# Designing a minibinder against a cupin type-2 domain-containing protein

The site on this cupin type-2 domain-containing protein posed a problem of mixed chemistry. Nonpolar side chains and proline rings lay among charged residues and exposed backbone groups, so a binder had to cover greasy surface without stranding polar atoms.

Target sequence: MPVVRSSEGVTHEIHGARFVSYASPRVGSRELCAWRGEIPAGTKAPAHTVDREEVFHLLTGELLITLDGRTERVTAGDTVIIGSGATLAVENPTDRTATSWVTTSVGLTAELADGTRITPPWAN

Starting binder, 92 residues: QRLNLTAEERRELRALAERLLASDYEEQRRLFRAQLERYQEAGETPGDGYTLLMYAYAYFLEYKGDPEKRRRFLRLFLESVETGEDDFHRFQ

The two are predicted to dock like this:
């Protein structure tokens, strides 16, 4: 039975944010990937469009999440379902880091405002 | 957190940032996209260089209508490459 221990996650640190992938092809999953995300105080992330459904669960803190132009306040314990093709922007307007658990399909890509496609490393 | 860039990555990204600062918007877009393509063609490298570049381009696109802010952001990008410190999320 494959168990990914808490020490075995693949860490991606950039822009003060930290993403730790605990499920991906690199650690043995085939259909789903999952990561823990740390979203620093004051973050206002650029909008992007995802090509796979994401389930975003907030573990600690508070965020403003804009999904297809509609902004909602998300607090610890809340879950956001981001449909395939949705445009997402995340802001942490607080003075504390927010932490999340995110699950999506292996092979997720994101599309930037000009149509440029990128592959976030924590999702592959 | 400090960026973990190889010496080759640092040289390439510094050269990119310097060219961006000397270019107009359309050339800036072309240069960014070309560098992203080079990373993607090198076979799914999940390093800090690619991550820095994809975030930099994502922020850059937000500033399309504000040339002064775009220039200030590109200077921050160059500084991030040179120092290994990165605070894009706090850029105003």
């Amino acid at each position: 039975m494959p168990v990914v221990r808490s020490s075995e996650g693949v860490t991606h640190e950039i822009h003060g944010a930290r993403f730790v992938s605990y499920a991906s092809p690199r650690v043995g999953s085939r259909e789903l990937c999952a990561w823990r995300g740390e979203i620093p105080a004051g973050t206002k992330a650029p909008a992007h469009t995802v090509d796979r459904e994401e389930v975003f669960h907030l573990l600690t803190g508070e965020l403003l999440i804009t999904l297809d132009g509609r902004t909602e306040r998300v607090t610890a314990g809340d879950t956001v379902i981001i449909g395939s093709g949705a445009t997402l922007a995340v802001e942490n307007p607080t003075d504390r880091t927010a932490t999340s658990w995110v699950t999506t399909s292996v092979g997720l890509t994101a599309e930037l405002a000009d149509g440029t496609r990128i592959t976030p490393p924590w999702a592959n | 957190q400090r960026l973990n860039l190889t010496a080759e990555e640092r040289r390439e990204l510094r050269a990119l940032a310097e060219r961006l600062l000397a270019s107009d918007y359309e050339e800036q877009r072309r240069l960014f996209r070309a560098q992203l393509e080079r990373y993607q063609e090198a076979g799914e490298t999940p390093g800090d260089g690619y991550t820095l570049l994809m975030y930099a381009y994502a922020y850059f696109l937000e500033y399309k209508g504000d040339p002064e802010k775009r220039r200030r952001f590109l200077r921050l990008f160059l500084e991030s490459v040179e120092t290994g410190e990165d605070d894009f999320h706090r850029f105003q």

Every structure here was modelled, and every gain, loss or tie was a computational estimate rather than a measurement.

The binder's third helix lay across target I14, H15, P46, L112 and I118 to W122, while its second helix faced target D114, T116 and R117. Each variant was made from the best design so far, called the current lead, and compared with it.

## H89Y

Binder H89, in a loop, hydrogen-bonded to the backbone of target H15 and rested against target P40 and T43. With H89Y present, the predicted hold on the target stayed about the same, so the starting design remained the current lead. Tyrosine lost the hydrogen bond but lay against target H15, G16 and P40, apparently an even trade.

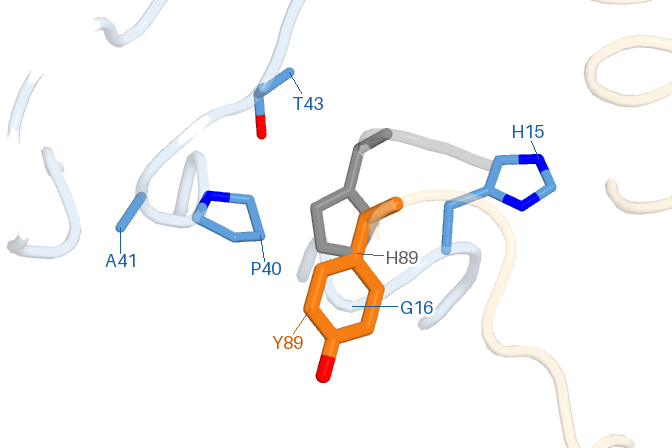
H89Y near target H15, G16, P40 and T43, with the old side chain gray, the new one orange and target residues blue. Only one of the repeated predictions is pictured each time, with dashes for its possible hydrogen bonds; the discussion ignores those that don't recur across predictions.

## L61K

Binder L61, on the third helix, lay against target L112, A113 and D114. Adding L61K was predicted to make binding far weaker, and it was dropped. Lysine formed a salt bridge with D114, but the pose shifted and binder T51 and M54 lost nonpolar contacts. The ion pair probably could not replace leucine's cover of L112.

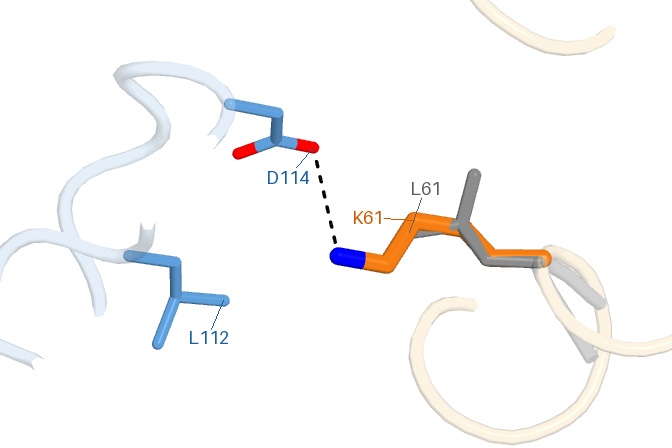
L61K beside target L112 and D114, with the old binder laid onto the new pose.

## R33V and Y55H

Binder R33, on the second helix, formed a salt bridge with target D114 and a hydrogen bond to T116. Binder Y55, on the third, contacted target I14, H15 and W122. Predicted affinity fell below the current lead's, and the pair was discarded. Valine only grazed T116, while histidine kept I14 and W122 but lost H15. Either the missing polar bonds or the smaller, more polar ring could have been responsible.

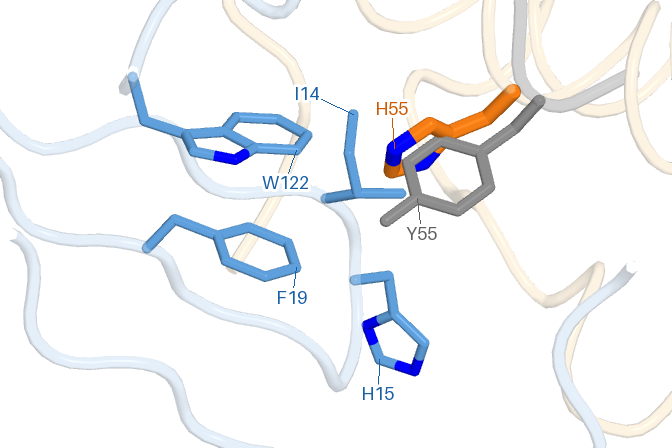
Y55H among target I14, H15, F19 and W122.

## M54R

Binder M54, on the third helix, nestled against target I118, P120, P121 and W122. Predicted binding after M54R was sharply reduced, and it was rejected. The complex could not be placed with confidence, leaving no new contacts to interpret. This nonpolar patch likely suited flexible, uncharged methionine and offered nothing to offset burying a charge.

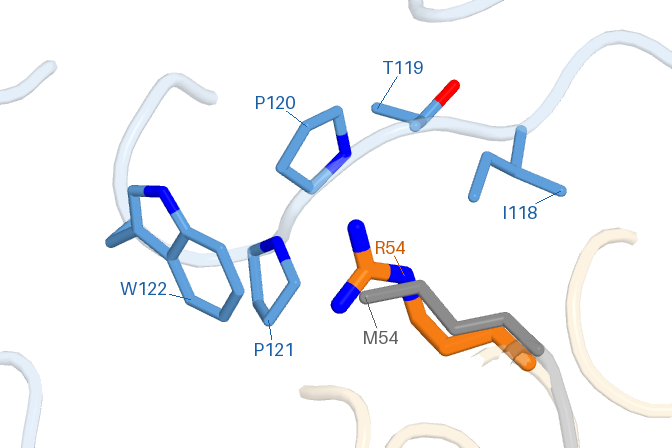
M54R with target I118, P120, P121 and W122.

## P46H

Binder P46, in the loop before the third helix, only brushed target R26 and P121. P46H made for a better binder in the prediction and became the current lead. Histidine settled against both residues and hydrogen-bonded to the backbone of target N124, although binder H89 lost its bond to target H15. The larger, polar ring probably reached surface that proline could not.

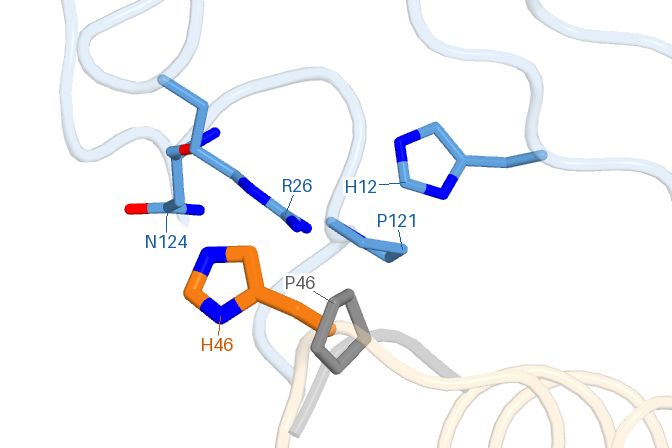
Binder substitution P46H near target R26, P121 and N124.

## L61R

In the current lead, binder L61 contacted target L112 and D114. The L61R variant was predicted to bind far more weakly and was set aside. Arginine paired with D114 but left L112, and binder H46 lost target P121 and N124. As with lysine, a salt bridge seemed a poor exchange for nonpolar contact.

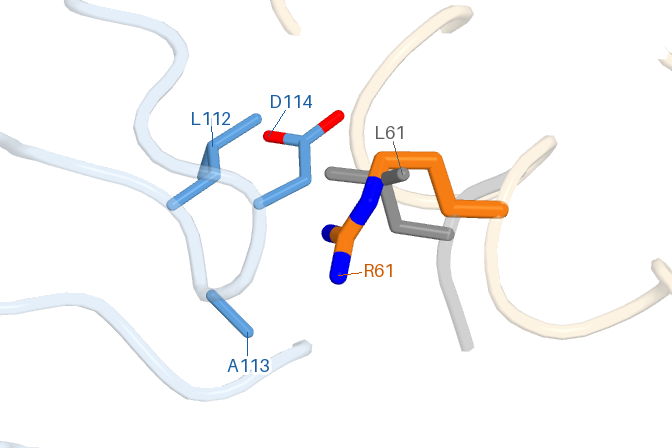
L61R beside target L112, A113 and D114.

## Y57N and A58N

On the binder's third helix, Y57 covered target L112, D114 and T116 and hydrogen-bonded to D114, while A58 met target P46 and L112. With both substitutions, the modelled grip loosened greatly, and neither was kept. N57 only skimmed T116, and N58 had just marginal contact with I14 and L112. Short polar amides probably covered this surface poorly, though their separate effects were unresolved.

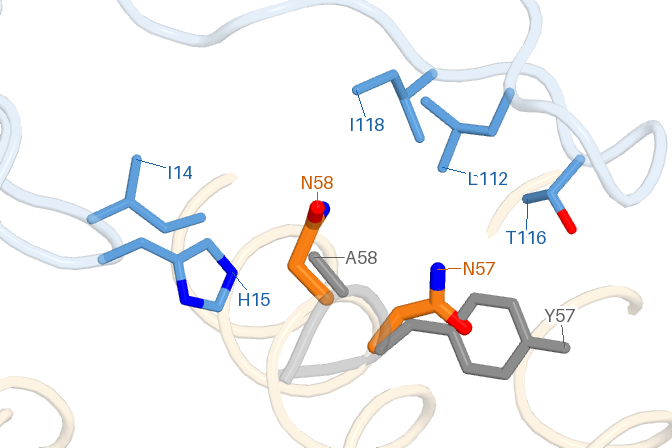
Y57N and A58N near target I14, L112 and T116, with the old binder laid onto the new pose.

## Y50S and F88L

Binder Y50, on the third helix, hydrogen-bonded to the backbone of target T119, and binder F88, in a loop, leaned on target H15. Together the substitutions were expected to make binding much weaker, so the current lead stood. Leucine still met H15, but serine made no lasting contact, and binder H46 slipped off target R26 and P121. Serine's short reach was a plausible cause, but F88L may have contributed.

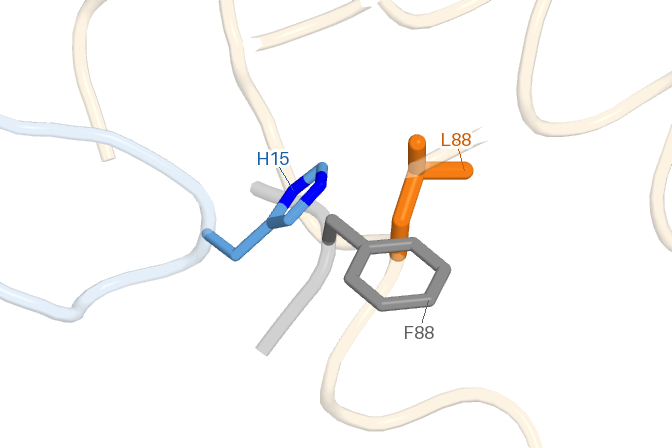
F88L beside target H15.

## Y50R and Y57M

Binder Y50 held the backbone of target T119, and binder Y57 spanned target L112, D114 and T116. Computed affinity diminished, and this pair was also left behind. Arginine kept the backbone bond and added one to the T119 side chain, whereas methionine retained only L112. Binder H46 lost its contacts too. Losing tyrosine's broad ring and hydroxyl at 57 may have mattered, though neither substitution was tested alone.

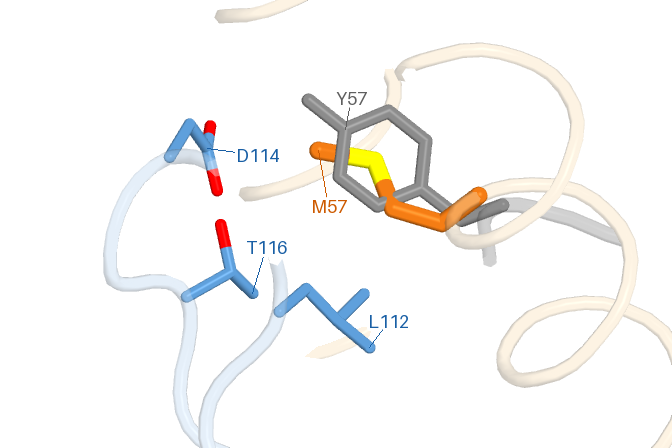
Y57M with target L112, D114 and T116.

## L36A and D86L

Binder L36, on the second helix, lightly touched target T116. Binder D86, in a loop, contacted target I14 and hydrogen-bonded to the backbone of H15. Binding after these substitutions was predicted to be reduced, and they were not retained. Alanine lost touch with the target, and leucine kept I14 without the hydrogen bond. Binder Y55 and F88 also left H15, so weaker engagement there was one possible explanation.

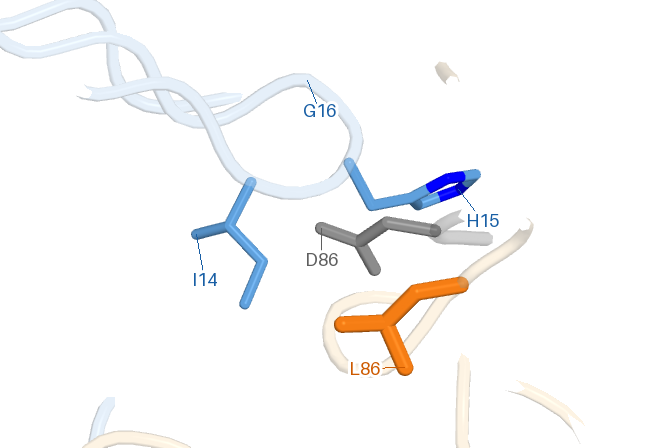
D86L near target I14, H15 and G16.

## Q40Y

Binder Q40, on the second helix, hydrogen-bonded to the backbone of target R117. Q40Y made for a worse predicted binder and was dropped. Tyrosine lost that bond and merely brushed target T119. A flexible amide probably matched the exposed strand backbone better than a rigid ring.

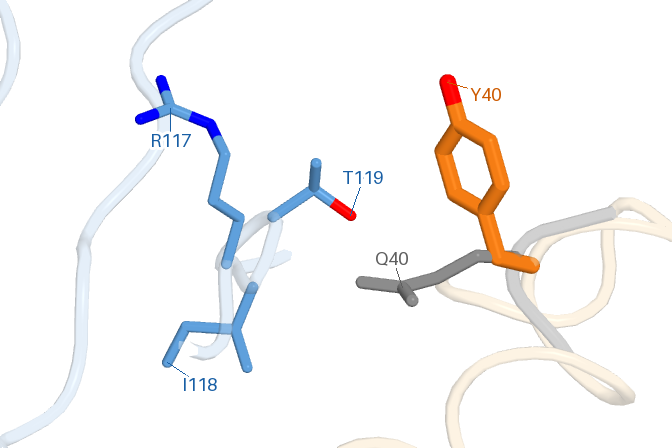
Q40Y beside target R117, I118 and T119.

## L52K and Y55F

On the third helix, binder L52 touched target I14, and binder Y55 sat among target I14, H15, F19 and W122. This variant was predicted to bind more tightly and took over as the current lead, retaining P46H. Lysine contacted I14 and H15 and hydrogen-bonded to H15 through its own backbone. Phenylalanine kept the tyrosine's partners, and binder Q1 gained contact with I14 and bonds to the backbone of target H15 and G16. Removing a hydroxyl from nonpolar surroundings may have helped, but the credit could not be divided.

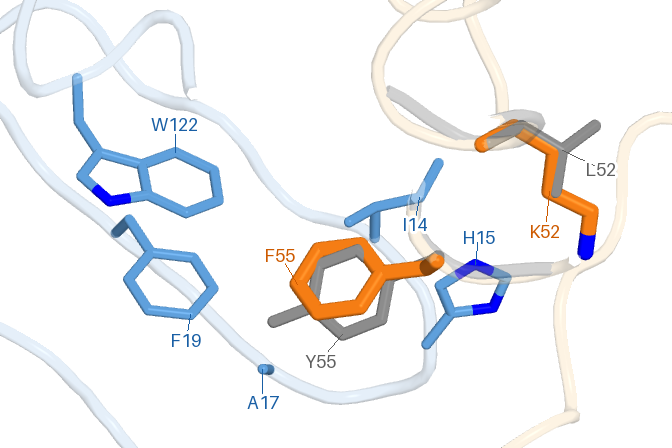
L52K and Y55F among target I14, H15, F19 and W122.

## L61N and H89Y

Binder L61 lay on target L112 and D114. Binder H89 now contacted target H15, G16 and P40, with a bond to the H15 backbone. With both substitutions, the predicted hold loosened greatly, and the current lead stayed. Asparagine hardly reached L112 or D114, and tyrosine had no consistent partner. H89Y alone had been neutral in the starting design, so L61N was the likelier cause, consistent with the other polar replacements at 61.

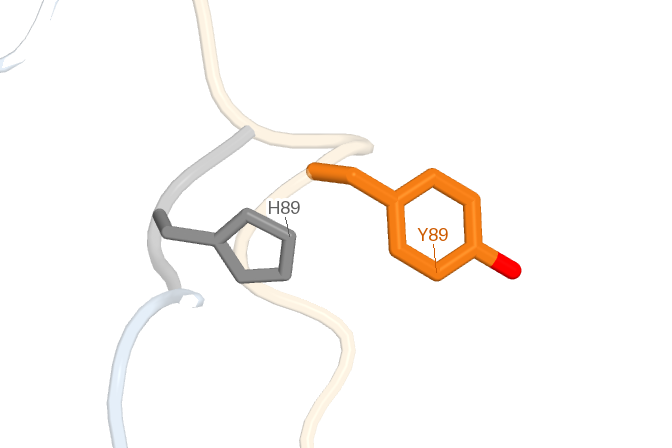
H89Y with the old binder laid onto the new pose and no target residue close enough to be drawn.

## T45I and A56G

Binder T45, in a loop, grazed target T119 and P121, while binder A56, on the third helix, grazed target H15. Adding the pair was predicted to tighten binding, and both were carried into a new current lead. Isoleucine made firmer contact with T119, glycine stayed marginal to H15, and binder Q40 regained its bond to the R117 backbone, although H46 lost target P121. Added nonpolar bulk at 45 was a plausible reason, but a role for glycine was not excluded.

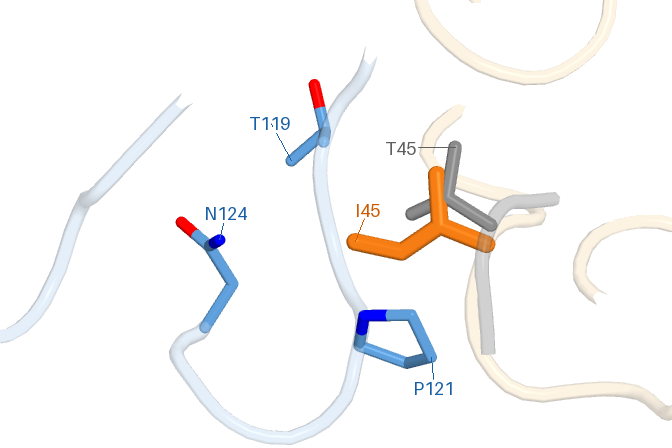
T45I near target T119, P121 and N124.

## K64A

Binder K64, in a loop, had no persistent target contact. Predicted affinity with K64A was essentially unchanged, so it was not adopted. Alanine likewise stayed clear of the target, and new contacts between binder D86 and target H15 brought no evident benefit.

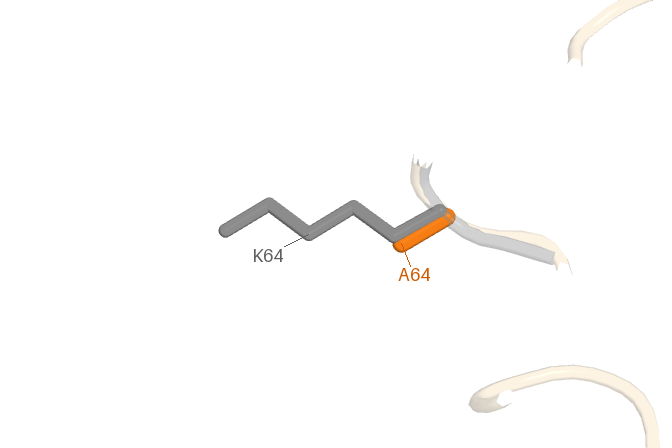
K64A, with no target residue close enough to be drawn.

## Y25F and T51M

Binder Y25, on the second helix, lay away from the target, and binder T51, on the third, touched target I14. Modelled binding remained about the same, and the current lead was kept. Phenylalanine stayed outside the interface, while methionine reached target H12, E13, I14, P121 and W122. Binder F55 lost H15 and binder R33 sat less closely on T116, possibly offsetting that gain.

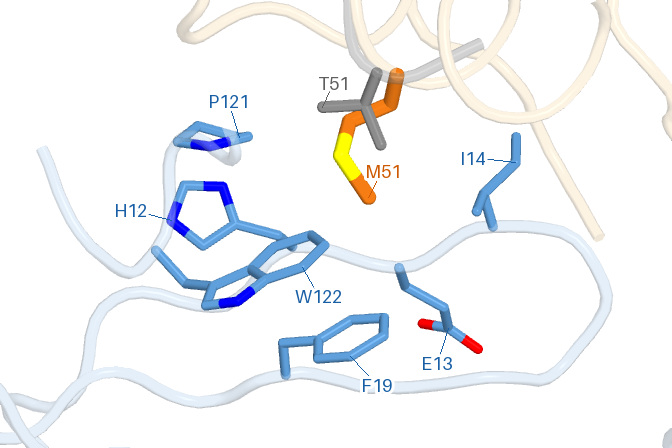
T51M among target H12, E13, I14, P121 and W122.

## E85H and D87R

Binder loop residues E85 and D87 had no stable target partners. The substitutions made for a practically unchanged binder in the prediction and were not carried forward. Neither new side chain engaged the target, which probably explained why the shift in charge mattered so little.

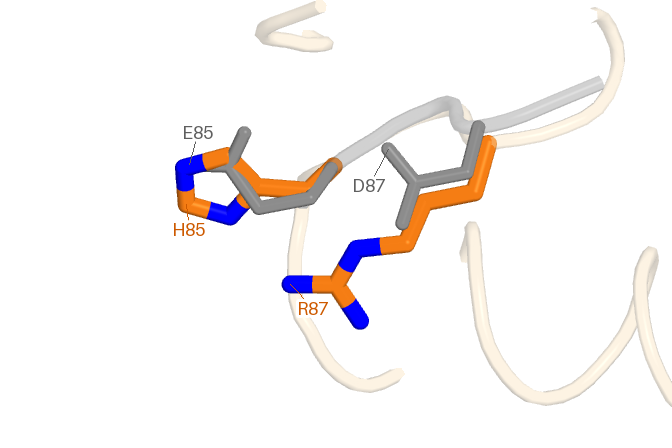
E85H and D87R, with no target residue close enough to be drawn.

## T51M

Binder T51 contacted only target I14. The T51M variant and the current lead were predicted to bind about equally, so threonine stayed. Methionine again spread across target H12, E13, I14, P121 and W122, and binder F55 again lost H15. The repeat suggested that methionine gained its contacts partly at a neighbor's expense.

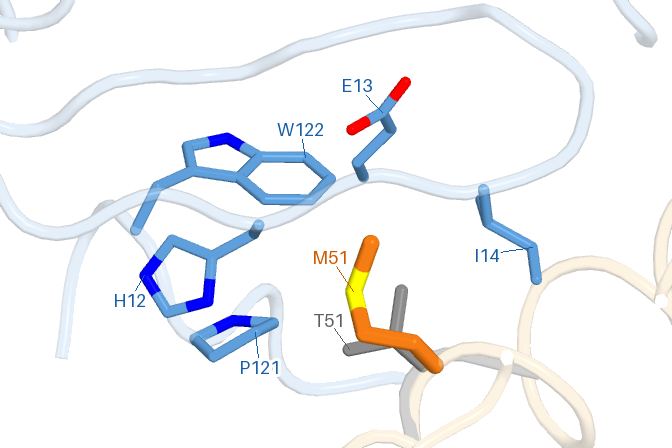
T51M with target H12, E13, I14, P121 and W122.

## The resulting design and the target's preferences

The best design carried T45I, P46H, L52K, Y55F and A56G. It was predicted to bind far better than the starting design, with a confidently modelled interface.

Final binder: QRLNLTAEERRELRALAERLLASDYEEQRRLFRAQLERYQEAGEIHGDGYTKLMFGYAYFLEYKGDPEKRRRFLRLFLESVETGEDDFHRFQ

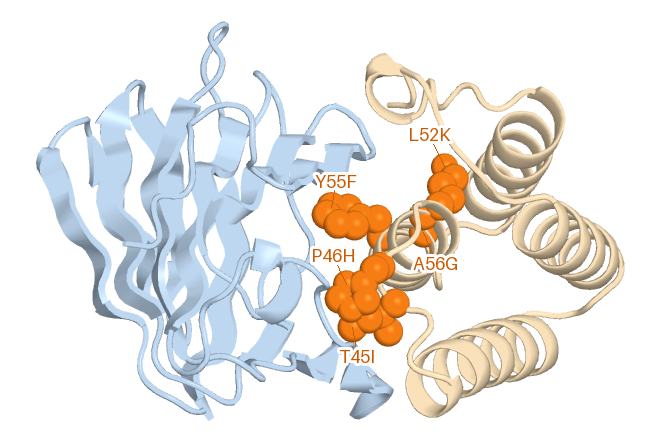
The whole final complex, with the target pale blue, the binder pale orange and side chains that differ from the start shown as orange spheres.

The predictions favored a largely nonpolar face on the binder's third helix. M54 covered target I118, P120, P121 and W122, and L61 covered target L112. Evidence from paired substitutions also supported a large nonpolar ring at 55 against target I14, H15, F19 and W122, tyrosine at 57 to cover L112 and bond to D114, and alanine at 58.

Around that face, the models favored polar side chains with enough reach: binder Q40 and Y50 for the backbone of target R117 and T119, R29 and R33 for target D114 and T116, and H46 against target R26. Binder I45 on target T119 and K52 at target I14 and H15 belonged to favorable pairs, without individual proof.

The predictions argued against charge at binder 54, charged or polar replacements at 61 even when they paired with D114, and trading away hydrogen bonds to the target's backbone at 40. Extra bulk at 51 and substitutions at the noncontacting positions 25, 64, 85 and 87 offered no predicted advantage.